An antibody against a DUF4440 protein, side chain by side chain

The surface this antibody covers is made of strands, the loops that join them and a short stretch of helix, with aromatic side chains lying among polar and charged ones. It belongs to our target, a DUF4440 domain-containing protein from Exiguobacterium. Every structure and outcome here is a prediction, with no measured affinity behind it.

The target sequence is: MTLENTMHQLQESMLKGDLTQVSHLLSPEFTFIDALGRSFDAETYLDHYVDPENIRWLSRTDDFSYIDHFEDTAIQYSLTEDRFEYGTTQYVGRFRVVSVYRATTEGWKWHFGQLTSLDPS

The starting design, an antibody Fv, is: VH: QVQLVQSGGEVKKPGASVKVSCKASGYSLTNGPVSWVRQAPGQGLEWMGWIFAFLGQAKYAQKVQGRVSMTIDTHTSTANMELRSLRSDDTAVYYCAKETVRRPRDGGPESDLVWGQGTTVTVSS VL: DVVMTQSPLSLPVTLGQPASISCRSSQSLVNSGGNTSLSWFQQRPGQSPRRLIYKVSNRDSGVPDRFSGSGSGTDFTLKISRVEAEDVGVYYCMQNLNETWTFGGGTKVEIK

Modelled complex:
């Protein structure tokens, strides 16, 4: 599975709330850091930010994105606007996002993500 | 059981500031927004804003924009709302509210909205 | 800005009879995901507000089935099929289409 295919499937699966597919695209050592600096492992990330019982992603748009490629590692830098429903309300989040992907024998996996809020509180 | 317990009532003079706290038990305040609503005596409900830890953001009602700050202290599970430059028309009961969104997969109730007991702020000279 | 208009402002009712409260928004409340962001709240005398209905017609946890919501787009209705003494209070509709909340002016339900 190519890096581009992993990135596409990850976004598609997040928008569908497909926990099984998102979990498959995460590395075993996946770490996520949110806009408050909280650290999440794969299980906790899936529970809080993917599970449609908690959150329903509606859209994500990138203002720009570029990728630094290395042999078995890629770093993606992007600016995003994410729309999602939490409980009964729709929200918009605007972020600078850094993602790290690792090549494995099963294809590329998302290994690390970090958000910085563009409109901090 | 999920509870929100607010700080006690306060009497303030015009021009002062007030901080109302809202402490959660039974769940995390960081898994979704905390919203603030006030109600002047004999009047309806007025939304003041929310703070959403996941977003690192707060959104404020236009009427109070520039005078209000909302924060969450994750160590104490406490949300705070500070209103500055108080005026007599800020006299109200202030409520915090938190939506709980996790529900049974068997099709049970989708969500609840839990409210604090309210904090009376009186602004008088 | 979304304007929420409720009618009537005051609704005297007889115990056991139905009650109906109307709410109109100045714009459609359908969000980009296809849900309609309209809720109903009850506030009994001296108490905190309580959400009854979300997304037009879904009852919140523990809300009796005598409360029902309906409507679409800009016109919404809360019905109480048989009013009980504990239903006295002020009822508010609320929109939360995009990030912000707007409450209607309220409808006071009282037993005559």
């Amino acid at each position: 599975m190519t890096l581009e295919n992993t990135m596409h499937q990850l976004q598609e699966s997040m928008l569908k709330g497909d926990l099984t597919q998102v979990s498959h695209l995460l590395s075993p050592e996946f770490t996520f850091i949110d806009a408050l600096g909280r650290s999440f492992d794969a299980e906790t990330y899936l529970d809080h930010y993917v599970d449609p019982e908690n959150i329903r992603w509606l859209s994500r748009t990138d203002d720009f994105s570029y990728i630094d490629h290395f042999e078995d590692t890629a770093i993606q830098y992007s600016l995003t606007e994410d729309r999602f429903e939490y409980g009964t309300t729709q929200y918009v989040g605007r972020f600078r996002v850094v993602s790290v992907y690792r090549a494995t024998t099963e294809g590329w996996k998302w290994h690390f993500g970090q958000l910085t809020s563009l409109d901090p509180s | 059981q999920v509870q929100l317990v607010q700080s006690g009532g306060e009497v303030k003079k015009p021009g002062a500031s007030v901080k109302v706290s809202c402490k959660a038990s039974g769940y995390s305040l960081t898994n979704g927004p905390v919203s603030w609503v006030r109600q002047a005596p004999g009047q309806g409900l007025e939304w003041m804003g929310w703070i959403f830890a996941f977003l690192g953001q707060a959104k404020y009602a236009q009427k109070v924009q520039g005078r209000v700050s909302m924060t969450i202290d994750t160590h104490t599970s406490t949300a705070n709302m500070e209103l500055r430059s108080l005026r007599s028309d800020d006299t109200a009961v202030y409520y915090c509210a938190k939506e709980t969104v996790r529900r049974p997969r068997d099709g049970g109730p989708e969500s609840d909205l839990v409210w604090g007991q309210g904090t009376t702020v009186t602004v008088s000279s | 800005d979304v304007v929420m208009t409720q009618s009537p402002l005051s609704l005297p009712v007889t115990l056991g009879q139905p009650a109906s409260i109307s709410c109109r928004s100045s714009q459609s409340l359908v969000n980009s995901g296809g849900n309609t962001s309209l809720s109903w709240f009850q506030q009994r005398p001296g108490q905190s507000p309580r959400r009854l209905i979300y997304k037009v017609s879904n009852r919140d946890s523990g809300v009796p089935d005598r409360f029902s919501g309906s409507g679409s787009g800009t016109d919404f209705t809360l019905k109480i099929s048989r009013v009980e003494a504990e239903d006295v209070g002020v009822y508010y509709c609320m929109q939360n289409l995009n990030e912000t909340w707007t409450f209607g002016g309220g409808t006071k339900v009282e037993i005559k």

Numbering runs sequentially along each chain. Antibody residues are marked heavy or light, and all others belong to the target. Each variant is built on the best design so far, the baseline, and compared with it.

We begin with heavy E99->Y, in CDR-H3, which is computed to be unfavorable. The glutamate lies against target G87 and T88 and hydrogen bonds to both the backbone and side chain of T88. Tyrosine rests against Y86 and G87 but gives up those bonds, and its added bulk apparently cannot compensate. We keep the glutamate.

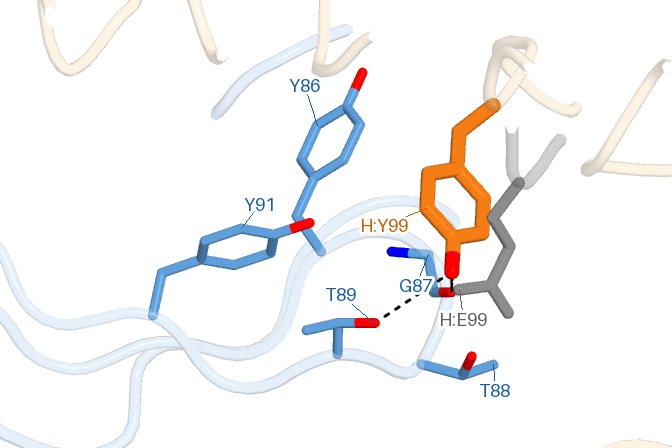
Heavy E99->Y near target Y86, G87 and T88, with the old side chain gray, the new one orange and the target's residues blue. In every panel, a dashed line is a polar contact in that particular model; the text counts only contacts that most of the models share.

With heavy I51->V, in CDR-H2, predicted binding is unchanged. Neither side chain keeps a lasting contact with the target here, so removing a methyl group has little to disturb. The baseline stands.

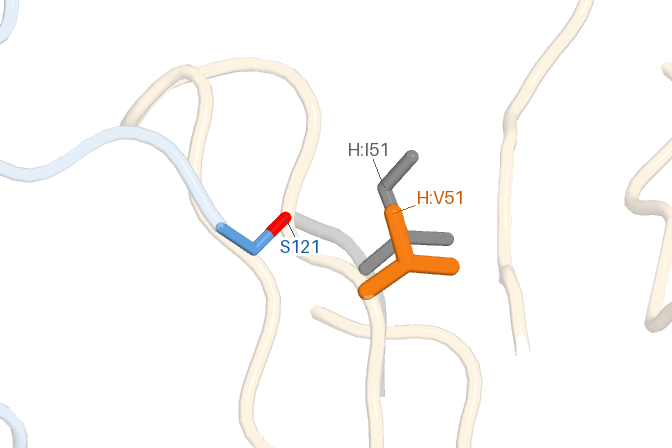
Heavy I51->V, with target S121.

Heavy A53->L, in the same loop, is favored by the calculation. Leucine, like alanine, only grazes target L36, while nearby heavy L55 trades contact with F95 for Y91. A larger hydrophobic group is a reasonable neighbor for L36, but these contacts do not really explain the gain. This variant becomes the baseline.

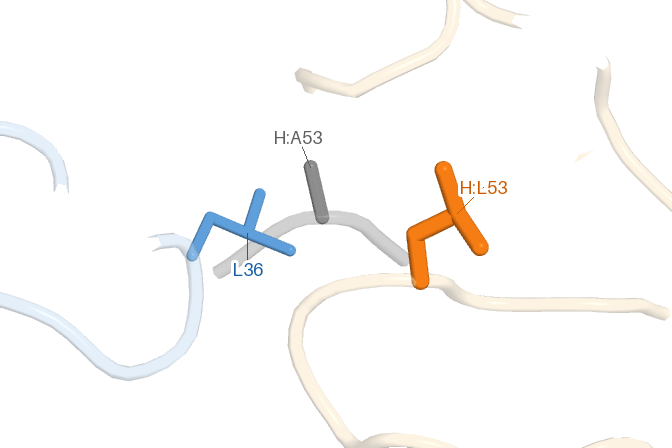
Heavy A53->L beside target L36.

Light S37->Y, in CDR-L1, is predicted to be harmless but no help. Serine hardly reaches target T88, whereas tyrosine hydrogen bonds to E85 and leans on Q90. However, light N31 and light N35 lose their own bonds to E85, so the new contacts seem to substitute for existing ones. We leave it aside.

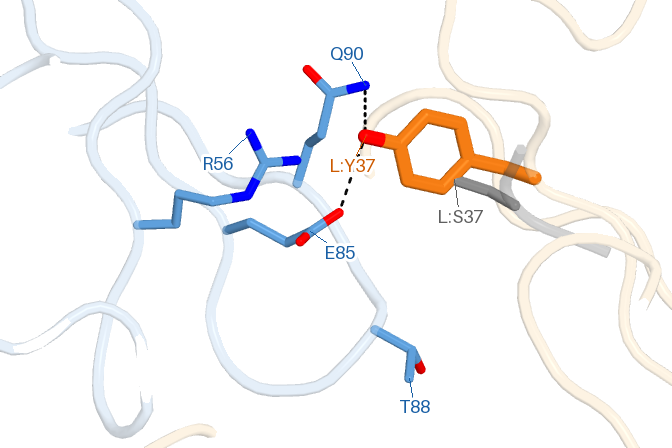
Light S37->Y near target E85, T88 and Q90.

The pair heavy F54->M/L55->F, in CDR-H2, is predicted to stabilize the complex. Heavy position 54 gives up target A35, F95 and L115, keeping Y49. At heavy 55, leucine meets F84 and Y91, with a backbone hydrogen bond to S117; phenylalanine instead nestles among Y49, I55, W57, F84, F95 and L115. An aromatic ring plausibly fills this hydrophobic pocket better, although we cannot divide the credit between the replacements. Both enter the baseline.

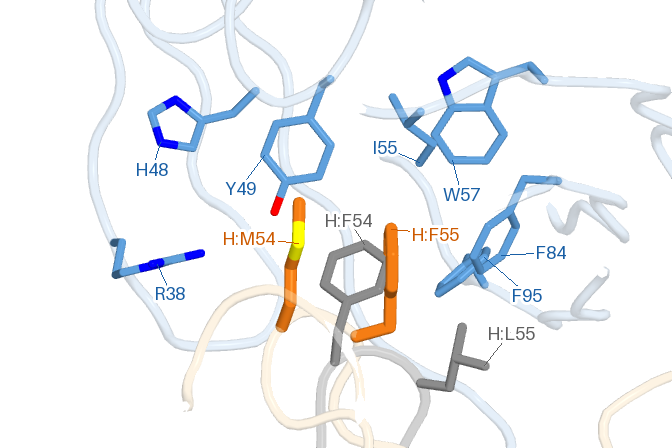
Heavy F54->M/L55->F among target Y49, I55, W57, F84 and F95.

For heavy L53->H, predicted binding is reduced. Leucine now sits against target L36, and histidine does too, but a polar ring is probably a poorer partner for that aliphatic side chain. Farther away, light S32 loses its hydrogen bonding to Q90. Leucine stays.

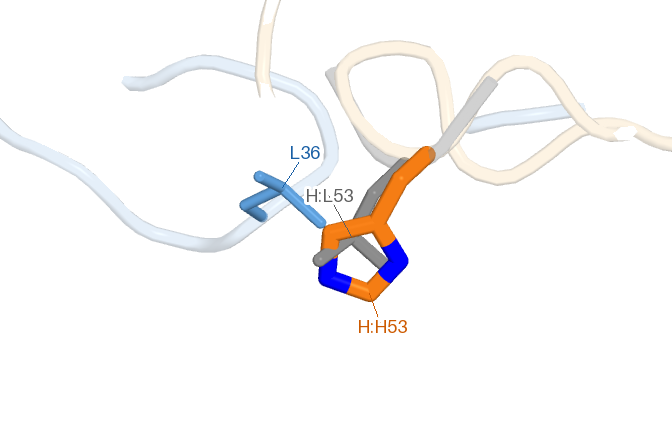
Heavy L53->H beside target L36.

Heavy G56->P/light G33->N makes no appreciable difference to predicted binding. Both glycines merely skim the target. The proline, in CDR-H2, reaches target L118 and D119, and the asparagine, in CDR-L1, reaches L58. Meanwhile heavy F55 loses Y49, I55 and W57, so gains at the rim may be offset in the pocket. Neither replacement is kept.

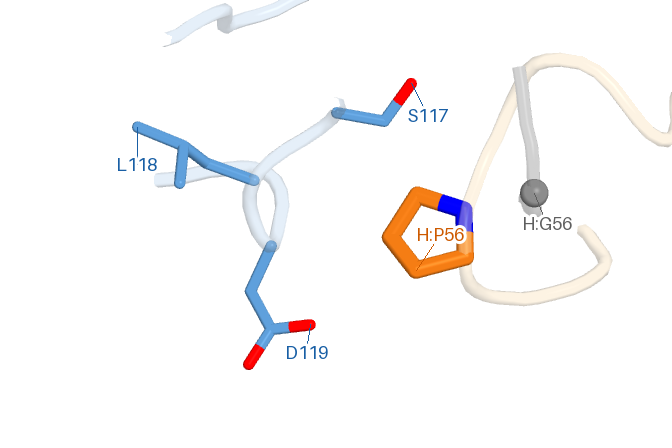
Heavy G56->P near target S117, L118 and D119, with the old binder overlaid on the new pose.

The calculation strongly disfavors heavy F52->W/light L97->F. In CDR-H2, tryptophan meets the same target residues as phenylalanine: F84, Y86 and Y91. Light position 97, in CDR-L3, only brushes Q90 before and after. Elsewhere, hydrogen bonds are lost from heavy N31 to R38, light N31 to E85 and light S32 to Q90. This variant alone cannot tell us which replacement is responsible, and we drop both.

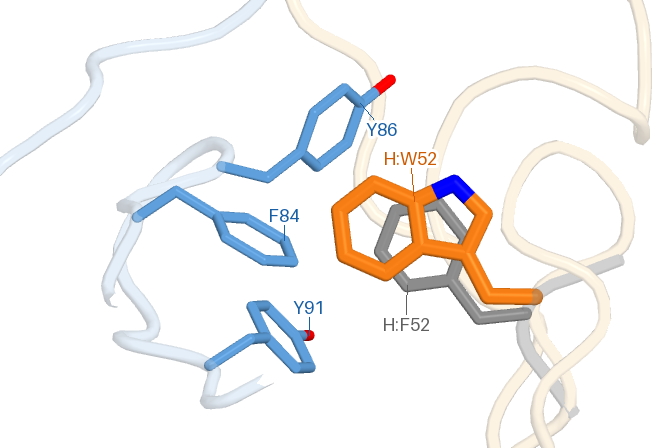
Heavy F52->W among target F84, Y86 and Y91.

Heavy P104->R, in CDR-H3, is computed to be neutral. One might expect arginine to pair with target E53, but like proline it makes only glancing contact, and no salt bridge forms. The baseline stays as it is.

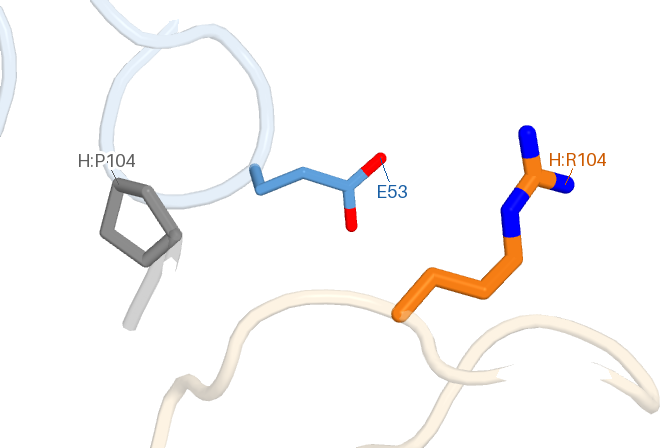
Heavy P104->R near target E53, with the old binder overlaid on the new pose.

Heavy F52->W/P104->R is computed to be highly unfavorable. The arginine has no persistent target contact and was neutral alone on this same baseline, which points to the tryptophan. Again it lies among F84, Y86 and Y91, and again heavy N31 loses its bond to R38. The likely reading is that this aromatic cluster accommodates phenylalanine but is strained by a larger ring system. The pair is discarded.

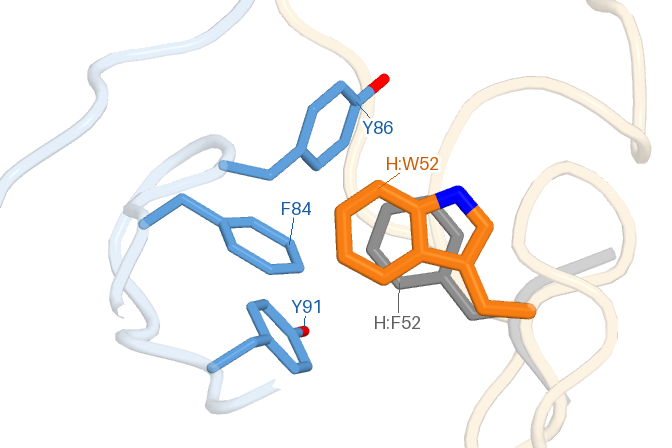
Heavy F52->W with target F84, Y86 and Y91.

With light N96->A, in CDR-L3, predicted binding is improved. Asparagine hydrogen bonds to target T88 and T89. Alanine surrenders those bonds, stays against T89 and forms a backbone-to-backbone hydrogen bond with Q90. Light W101 also gains a bond to T89, though light S32 lets go of Q90. The smaller side chain may allow the loop to settle against the target strand. We carry it forward.

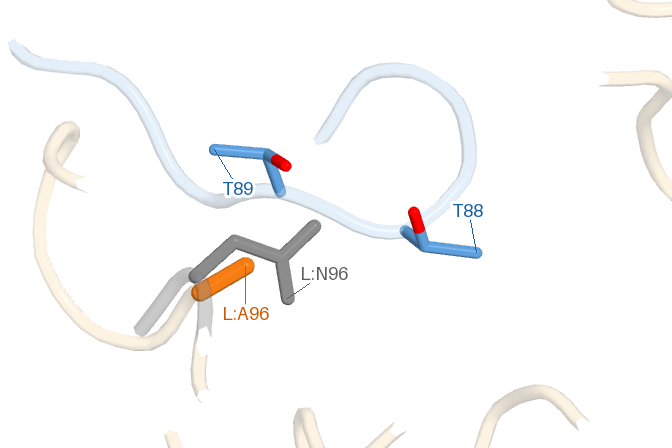
Light N96->A beside target T88 and T89.

On this new baseline, light S37->Y again leaves predicted binding about where it was. Where serine scarcely meets target T88, tyrosine spreads across E85, T88, T89 and Q90 and hydrogen bonds to E85. Once more light N31 and light N35 lose their bonds to that glutamate, which suggests an exchange of partners with no net benefit. Serine remains.

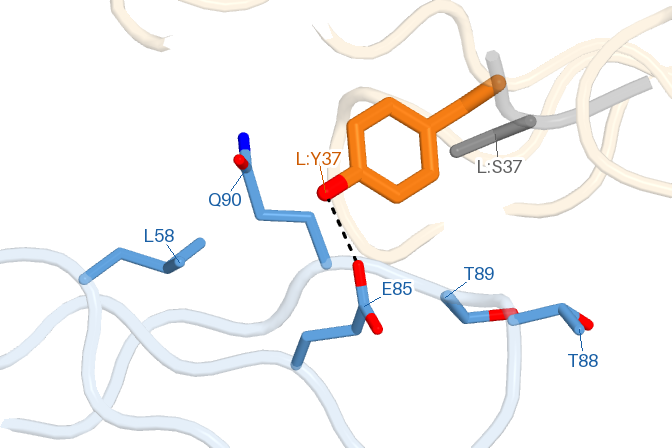
Light S37->Y among target E85, T88, T89 and Q90.

Heavy G32->L/R103->G is predicted to destabilize the complex severely. In CDR-H1, leucine presses against target Y86, which glycine only skirts. In CDR-H3, the arginine's salt bridges to D47 and D51 disappear, and glycine offers no contact in return. Losing that charge pairing is a plausible cost, but the bulky leucine could contribute too. We adopt neither.

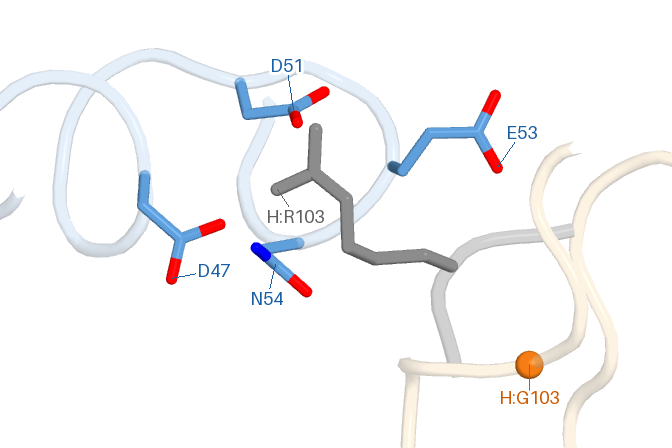
Heavy R103->G near target D47, D51, E53 and N54.

Heavy F55->Y is predicted to be very harmful. Tyrosine has the same target neighbors as phenylalanine, Y49, I55, W57, F84 and F95, so the contacts alone do not explain it. Chemistry offers an inference: burying a hydroxyl costs it its bonds to water, and here it finds no hydrogen-bonding partner on the target. Phenylalanine keeps its place.

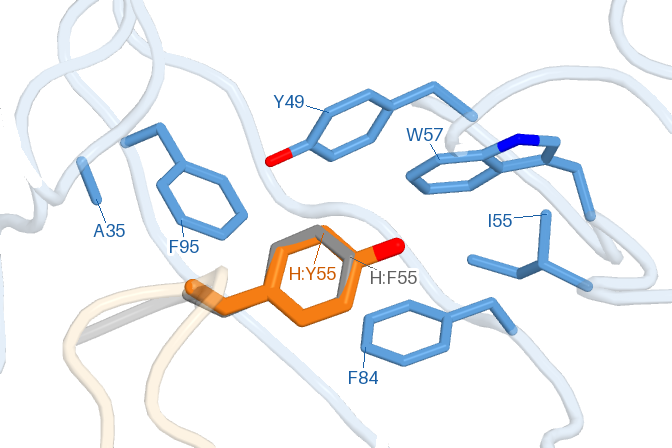
Heavy F55->Y among target Y49, I55, W57, F84 and F95.

Heavy G32->S is computed to be favorable. Serine turns glycine's marginal contact with target Y86 into a steady one, and it may also make CDR-H1 less flexible. Elsewhere heavy Q57 gains G93 and F95, while light K55 loses its salt bridge to E85. Leucine reaches Y86 too, but we have seen it only alongside another replacement, so the size limit here is uncertain. Serine joins the baseline.

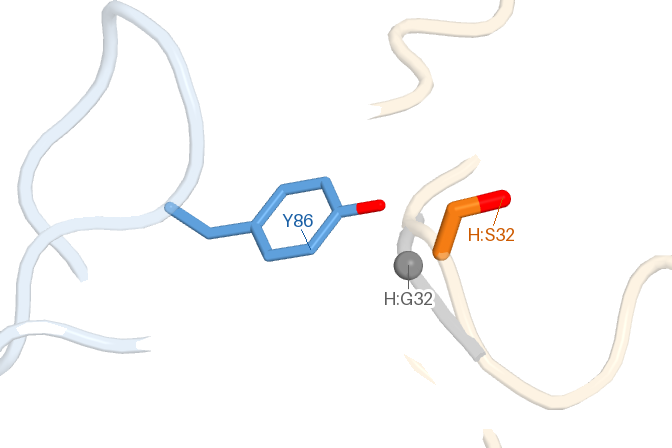
Heavy G32->S beside target Y86.

The calculation disfavors heavy R103->E. Arginine forms salt bridges with target D47 and D51, whereas glutamate makes no stable contact and would be expected to repel them. This fits the variant containing glycine here, and suggests that this acidic patch prefers a positive partner. We retain arginine.

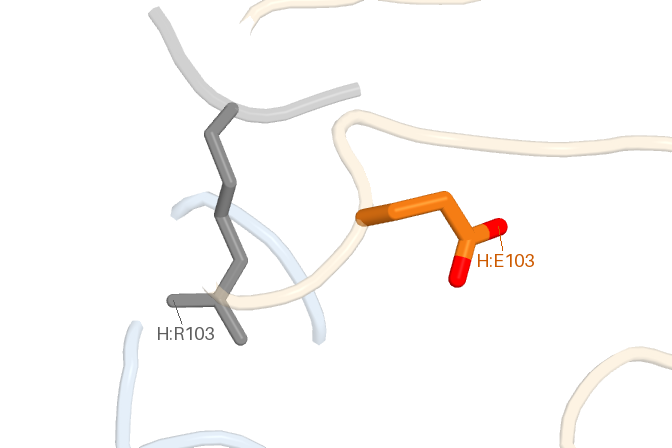
Heavy R103->E, with the old binder overlaid on the new pose and no target residue close enough to be drawn.

Heavy Q57->I/P104->R is predicted to be helpful. In CDR-H2, glutamine lies against target G93 and F95 and hydrogen bonds to S117 and the backbone of R94. Isoleucine keeps G93 and F95 without those bonds, which may suit this largely nonpolar spot. The arginine has a looser contact with E53 than the proline it replaces. Its neutrality on an earlier baseline hints that isoleucine matters more, but isoleucine is never tested alone. Both are kept.

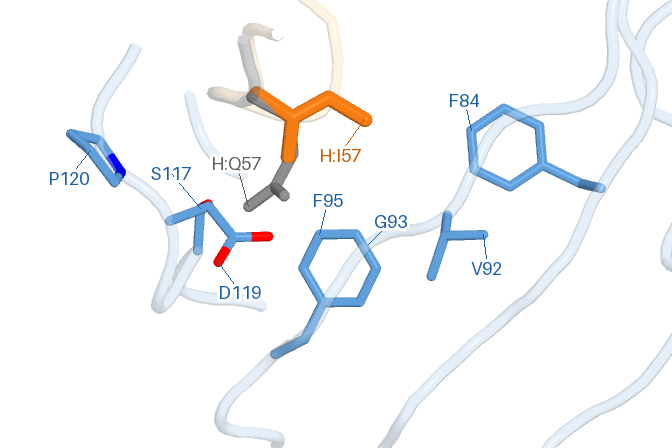
Heavy Q57->I near target G93, F95 and S117.

That variant is the best design overall, with predicted binding greatly improved over the start and a confidently modelled interface. It carries heavy G32->S/A53->L/F54->M/L55->F/Q57->I/P104->R and light N96->A.

The final sequence is: VH: QVQLVQSGGEVKKPGASVKVSCKASGYSLTNSPVSWVRQAPGQGLEWMGWIFLMFGIAKYAQKVQGRVSMTIDTHTSTANMELRSLRSDDTAVYYCAKETVRRRRDGGPESDLVWGQGTTVTVSS VL: DVVMTQSPLSLPVTLGQPASISCRSSQSLVNSGGNTSLSWFQQRPGQSPRRLIYKVSNRDSGVPDRFSGSGSGTDFTLKISRVEAEDVGVYYCMQALNETWTFGGGTKVEIK

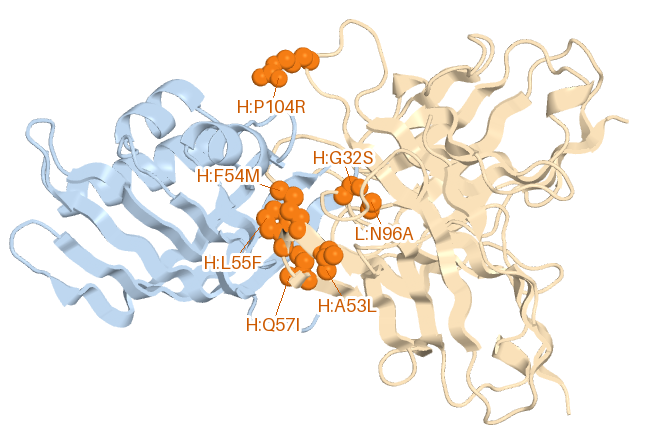
The whole final complex, with the target pale blue, the binder pale orange and the side chains that differ from the start as orange spheres.

So what does this target want? The predictions favor a hydrophobic center supplied by CDR-H2: phenylalanine at heavy 55 in the pocket of Y49, I55, W57, F84 and F95, phenylalanine at heavy 52 against F84, Y86 and Y91, and leucine at heavy 53 beside L36. Methionine at heavy 54 and isoleucine at heavy 57 belong to favored pairs, though their individual worth is unresolved. Around that center, the predictions favor arginine at heavy 103 facing the acidic D47 region, glutamate at heavy 99 hydrogen bonding to T88, serine at heavy 32 against Y86, and alanine at light 96, where the backbone meets Q90.

They argue against adding a hydroxyl at heavy 55, enlarging the ring at heavy 52, placing histidine at heavy 53 or tyrosine at heavy 99, and giving up the positive charge at heavy 103. And around E85, they offer no reward for a new contact that merely displaces existing ones.